# Fitting a minibinder to an aromatic loop

An exposed aromatic loop poses a chemical problem: a binder must cover its greasy rings while leaving partners for the backbone polar groups it takes out of water. Such a loop, flanked by helices, forms the site on this target, a sunflower reverse transcriptase zinc-binding domain-containing protein (possibly one domain of it).

Target: MVAWRVFHDRFPTADALARRNIPVATQVCSICETNIESIDHLFTGCPKFMDVWQLVFSWCRVPSFFAFHARDLLSYHLTAKNGARVRKAFYAVVLTTFWSIWRARNNHVFNHKQVWVRKIMEEIKVMSYLWITNRSRMADMSWDSWVDLMQLKWDSLGFLYFGRMYSDTLSQLLDLC

Starting binder: MELLEDRVYDVIFNDGTPMTLRVRVFRDGGVYTVEFELSEGDRVVQSRSFRSKSEAEKERKLDIAEVYVRVVNRLVQ

Backbone model:
Amino acid sequence: MVAWRVFHDRFPTADALARRNIPVATQVCSICETNIESIDHLFTGCPKFMDVWQLVFSWCRVPSFFAFHARDLLSYHLTAKNGARVRKAFYAVVLTTFWSIWRARNNHVFNHKQVWVRKIMEEIKVMSYLWITNRSRMADMSWDSWVDLMQLKWDSLGFLYFGRMYSDTLSQLLDLC
Amino acid sequence: MELLEDRVYDVIFNDGTPMTLRVRVFRDGGVYTVEFELSEGDRVVQSRSFRSKSEAEKERKLDIAEVYVRVVNRLVQ
């Protein structure tokens, strides 16, 4: 579990830099241009990144969670009634999502790149695959099997999610470890 | 305590489940209270309450709810 203080150090948002008297051009979120860029805004209130979270929830077949603080997202996996392996897999996806959003924000701010929700989603699938396979004995799991199996089984089976609904496909993949 | 806002939104979850999000704003002694209730029929699924003297923070909470409703419903269309 990532400590909350360490999490804040990983994501120095414009409001945090301003509070530390580090010069910033603006505290306004450069993605939506409607709110101050804080950790909570960037990850829970910015429409473009909220799109990313809802695509992740749909892909993982978990409920459309209503989050107000980044901490809500970090603890979401603890509410699942699945076994520890499934909860850890979802947590890896959540952490990967935070990372990919931050990378997209930095590319926008510093390299003037557009934020493409679908590109972020593809990165999350890749990075979560690498994370899970490096931490488990799923050496035989190929990228195509990860994407196709997850997508096919999730689409065709009406997957169960955290809470009353969880994925048999995800449990089966984790059991191969 | 004065009720300032009482908003009800229809939300369709990614599994097709119809949900209701109710957002109420109260003011008492210069303090705003913003209450959120996400329900499946009569069953409350998620409930949160926030208090702040800041009108800007109250507006931010309301904005999050509007964005949430728009985003979640767009995915189901």

All structures and outcomes here come from a prediction model's assessment of each interface, and none is measured.

The 77-residue binder sets its strands and helix against the target's Val62–His69 loop, and its helix also meets the target's Pro47, Met50, Asp51 and Gln54. Each step makes one change to the parent, the best design so far.

## Step 1: leucine in place of Ile64

The binder's helix residue Ile64 rests against the target's Phe66 and Phe68. What does moving the side chain's branch point do?

Result: The variant underperforms in silico. Leucine reaches both rings, but the binder's Leu21 loses the target's Phe66, and contacts with the target's Ser64 rearrange. The altered shape may disturb the surrounding fit.

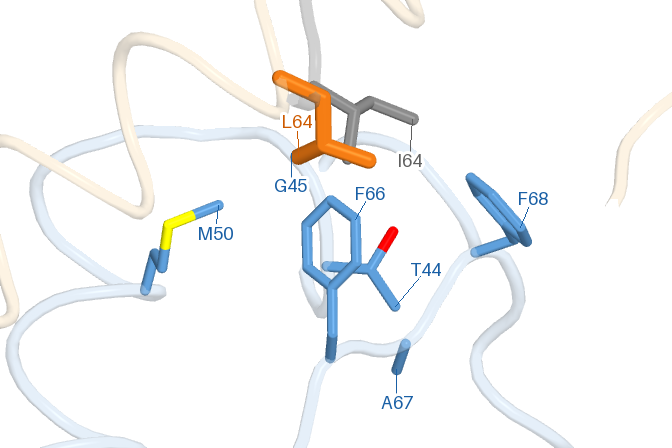
Leucine (orange) replaces Ile64 (gray) near the target's Met50, Phe66 and Phe68 (blue). Dashes in these pictures mark polar contacts in a single prediction; a bond that most other predictions lack is treated as absent in the text.

## Step 2: methionine in place of Ile64

How does an unbranched side chain fare against the same two target rings?

Result: The modelled interface deteriorates sharply, and no reliable pose emerges. Hydrophobicity alone seems insufficient here, and flexible methionine may define the fit poorly.

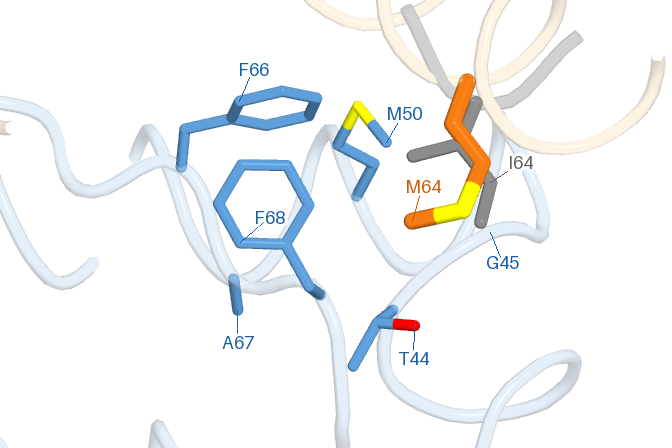
Methionine replaces Ile64 near the target's Met50, Phe66 and Phe68.

## Step 3: arginine in place of Lys61

Lys61, on the binder's helix, only grazes the target's Phe68 and His69. What follows from keeping its charge but enlarging its tip?

Result: This variant falls far behind the parent in silico, with its placement uncertain. Lysine's faint contacts do not explain so large a loss.

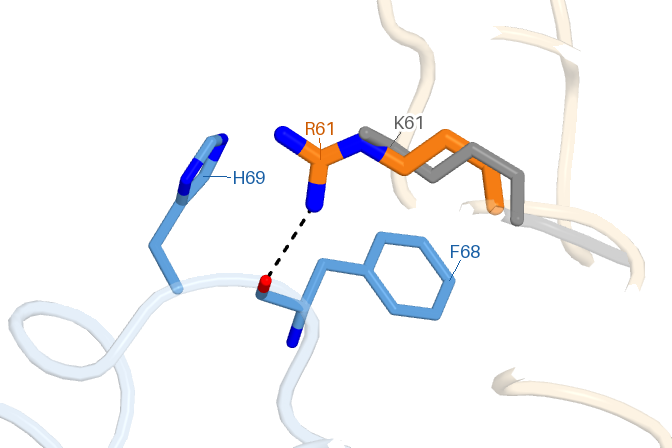
Arginine replaces Lys61 beside the target's Phe68 and His69.

## Step 4: proline in place of Leu21

Leu21, in the binder's third strand, lies against the target's Phe66. How does proline, which restricts the backbone, affect the complex?

Result: The modelled interface improves, and Pro21 is carried forward. Proline makes no lasting target contact. The binder's Asn14 now meets the target's Pro63 and Ser64, moving its hydrogen bond from the backbone of Val62 to that of Ser64. The benefit may be an indirect resettling of this edge.

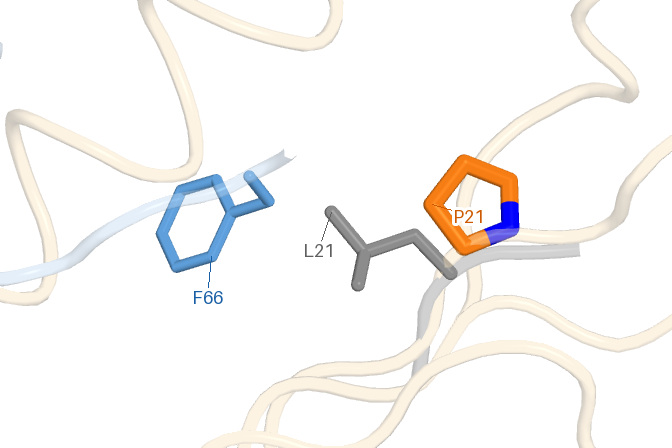
Proline replaces Leu21, shown with the target's Phe66.

## Step 5: phenylalanine in place of Tyr68

The binder's helix residue Tyr68 touches the target's Met50, Gln54, Phe65 and Phe66 and hydrogen-bonds to its Ser64. What happens without the hydroxyl?

Result: The variant underperforms by a wide margin in silico. The ring keeps most of its neighbours, but the hydrogen bond and the Gln54 contact disappear. The hydroxyl probably helps fix the ring against the loop.

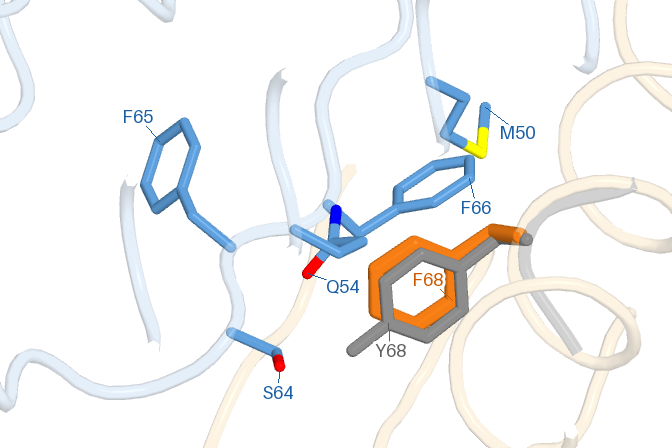
Phenylalanine replaces Tyr68 among the target's Met50, Ser64, Phe65 and Phe66.

## Step 6: arginine in place of Asp63

In this parent, the binder's helix residue Asp63 just brushes the target's Asn35. What does reversing its charge do?

Result: The modelled interface deteriorates greatly, leaving no dependable pose. The light contact offers little explanation, though charge balance within the binder may matter.

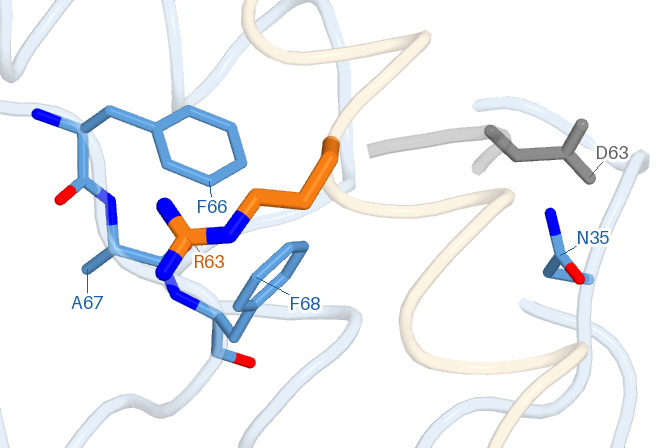
Arginine replaces Asp63, superimposed near the target's Asn35 and Phe66.

## Step 7: leucine in place of Phe36

Phe36, in the binder's fourth strand, presses on the target's Phe66 and Phe68. How does a smaller hydrophobic group compare?

Result: Leucine badly underperforms in silico, and the model cannot place the binder with confidence. The two target rings probably favor a broad aromatic partner.

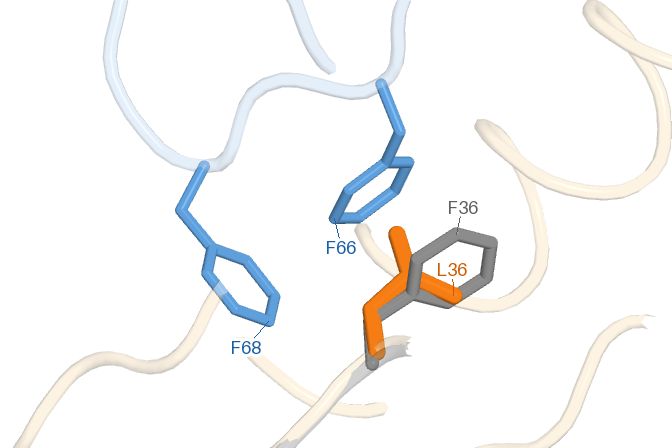
Leucine replaces Phe36, superimposed beside the target's Phe66 and Phe68.

## Step 8: arginine in place of Gln46

Gln46, in the binder's fifth strand, hydrogen-bonds to the target backbone at Ser64 and Phe66 and touches Phe65. What comes of a longer, charged side chain?

Result: A steep deterioration of the modelled interface follows. The binder docks differently, with arginine against the target's Phe68 and forming a salt bridge with its Asp72. Glutamine's amide both donates and accepts hydrogen bonds, which likely suits the loop backbone better.

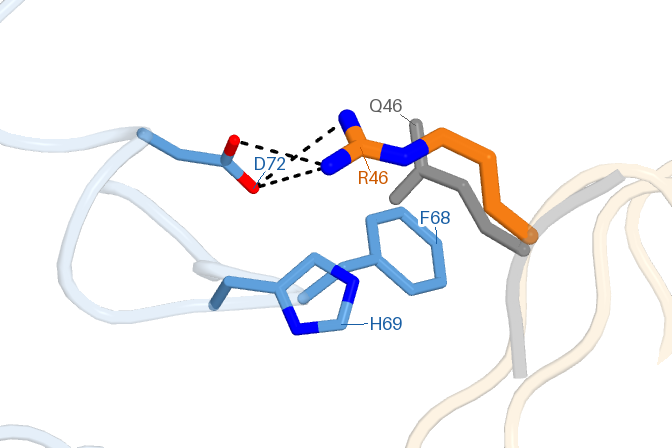
Arginine replaces Gln46, superimposed near the target's Phe68, His69 and Asp72.

## Step 9: tyrosine in place of Ala65

Ala65, on the binder's helix, touches the target's Phe66. What is the effect of offering that ring an aromatic neighbour?

Result: In silico, the variant does far worse than the parent. Tyrosine touches Phe66, but the binder's Val34 loses the target's Phe68, and its Arg48 loses packing against Phe65 and Phe66. The added bulk probably crowds the loop away from the sheet.

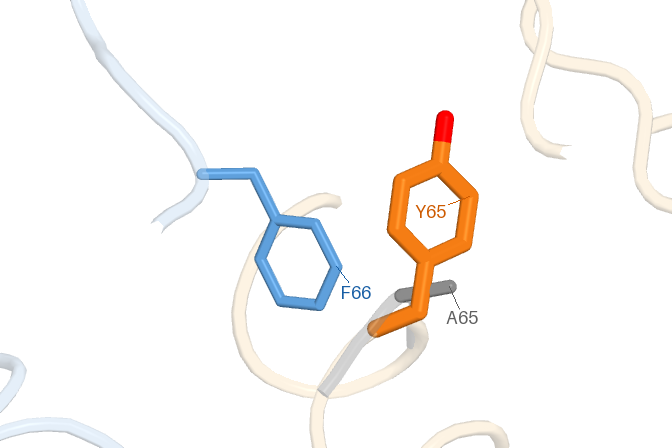
Tyrosine replaces Ala65, superimposed beside the target's Phe66.

## Step 10: methionine in place of Phe36

How does a long, pliable side chain fare where the binder's Phe36 meets the target's Phe66 and Phe68?

Result: The modelled interface deteriorates severely, with no trustworthy pose. Like leucine, methionine lacks the flat face that these rings seem to favor.

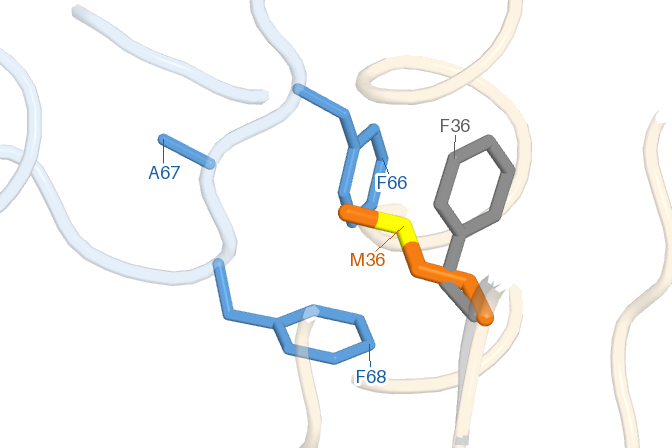
Methionine replaces Phe36, superimposed near the target's Phe66, Ala67 and Phe68.

## Step 11: tyrosine in place of Arg48

Arg48, in the binder's fifth strand, lies along the target's Phe65, Phe66 and Phe68 and hydrogen-bonds to the Phe66 backbone. What does a ring do here?

Result: Tyrosine underperforms heavily in silico, and docking becomes uncertain. A rigid ring probably cannot reproduce arginine's combination of reach, packing and backbone bonding.

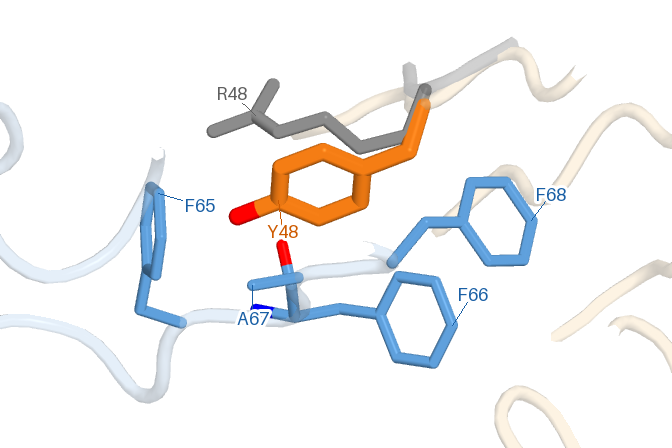
Tyrosine replaces Arg48, superimposed near the target's Phe65, Phe66 and Phe68.

## Step 12: histidine in place of Ile64

In the current parent, the binder's Ile64 contacts the target's Thr44, Gly45 and Phe66. How does a polar ring compare?

Result: Histidine outperforms the parent in silico and is kept. It retains those contacts, adds the target's Phe68, and hydrogen-bonds to the target backbone at Thr44 and Ala67. These bonds, unavailable to leucine or methionine side chains, plausibly outweigh losses elsewhere, including the salt bridge from the binder's Lys61 to the target's Asp40.

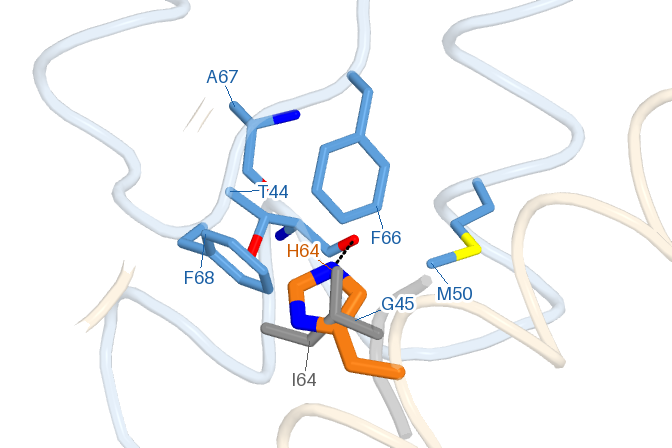
Histidine replaces Ile64 among the target's Thr44, Gly45, Phe66, Ala67 and Phe68.

## Step 13: arginine in place of Asp63

With His64 beside it, the binder's Asp63 has no persistent target contact. What does charge reversal do in this setting?

Result: Again the modelled interface deteriorates sharply. The pose changes, yet arginine finds no steady partner on the target. Direct contacts do not account for the loss.

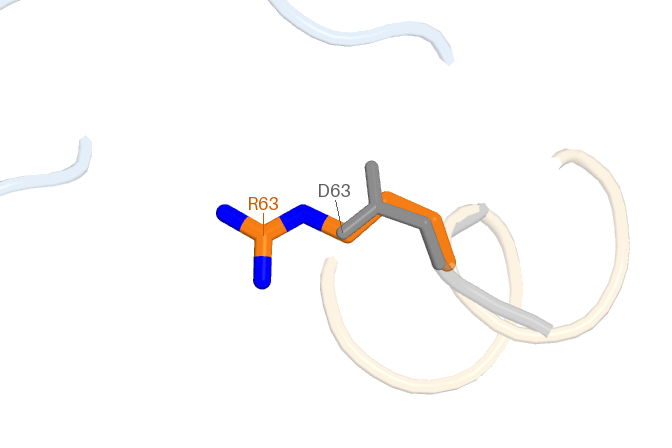
Arginine replaces Asp63 in superposition, with no target residue close enough to draw.

## Step 14: leucine in place of Arg48

The binder's Arg48 still lines the target's three loop phenylalanines and bonds to the Phe66 backbone. How does a purely hydrophobic side chain fare?

Result: The variant trails far behind in silico. Leucine touches the target's Phe66, Ala67 and Phe68, but loses Phe65 and the backbone bond. The binder's Gln46 also loses its bond to the target's Ser64. Despite new hydrogen bonds from the binder's helix, arginine's reach and polar tip again appear important.

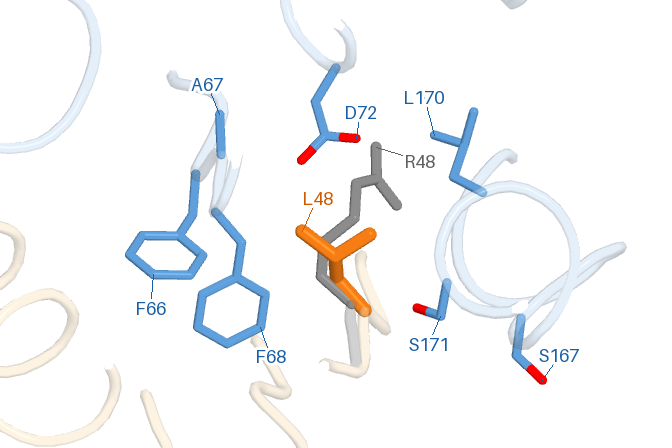
Leucine replaces Arg48, superimposed near the target's Phe66, Ala67, Phe68 and Asp72.

## Step 15: isoleucine in place of Leu38

Leu38, in the binder's fourth strand, makes no consistent target contact. What does switching to its isomer do?

Result: The modelled interface improves, so Ile38 joins the parent. It only skims the target's Phe66. The binder's Phe13 gains the target's Pro63 and Ser64, while its Asn14 leaves them for Ser58. Isoleucine's preference for strands may steady the sheet, but the cause is uncertain.

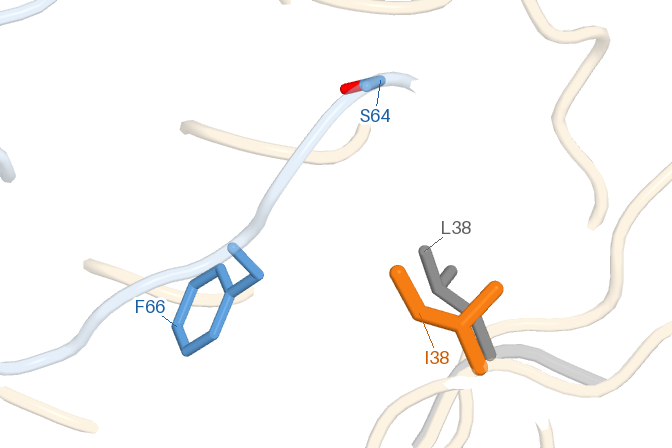
Isoleucine replaces Leu38 near the target's Ser64 and Phe66.

## Step 16: arginine in place of Phe36

The binder's Phe36 still contacts the target's Phe66 and Phe68. What happens with a cation, which can stack on aromatic rings?

Result: Arginine underperforms greatly in silico, giving no convincing pose. All three replacements remove the aromatic ring, and this one probably also buries a charge.

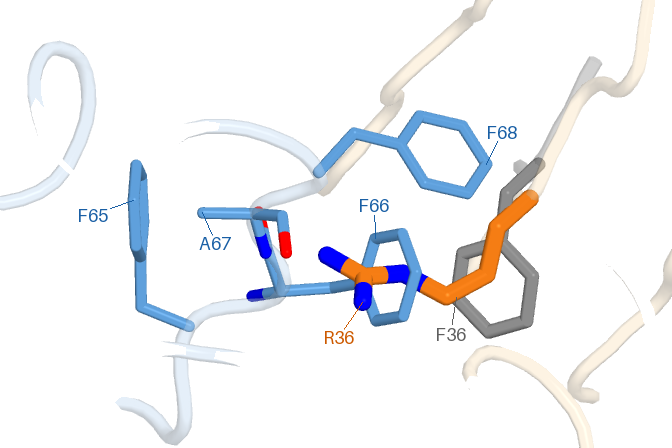
Arginine replaces Phe36, superimposed near the target's Phe65, Phe66 and Phe68.

## What this target wants

The best design combines Pro21, Ile38 and His64. It far outperforms the start in silico, and its interface is predicted with confidence.

Final binder: MELLEDRVYDVIFNDGTPMTPRVRVFRDGGVYTVEFEISEGDRVVQSRSFRSKSEAEKERKLDHAEVYVRVVNRLVQ

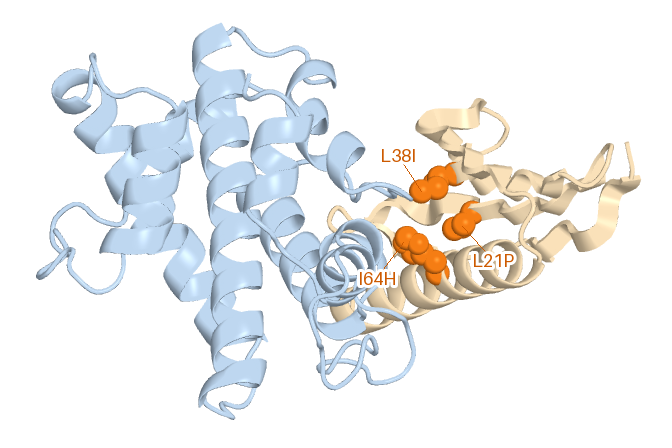
The final complex shows the target in pale blue, the binder in pale orange and the changed side chains as orange spheres.

The predictions favor covering the target's Phe65, Phe66 and Phe68 while hydrogen-bonding to the surrounding backbone. On the binder, that means an aromatic ring at 36, glutamine's amide at 46, arginine's long polar side chain at 48, histidine's bonding ring at 64 and tyrosine's hydroxyl at 68. Proline at 21 and isoleucine at 38 seem to help indirectly.

The binder's Val67, Val71 and Leu75 cover the neighbouring target helix, and its Arg74 pairs with the target's Asp51, though no step tests these positions.

The predictions disfavor bulk at binder position 65, leucine or methionine at 64, and arginine at 36, 46, 61 or 63. They also argue against giving up a hydrogen bond to the loop for hydrophobic contact alone.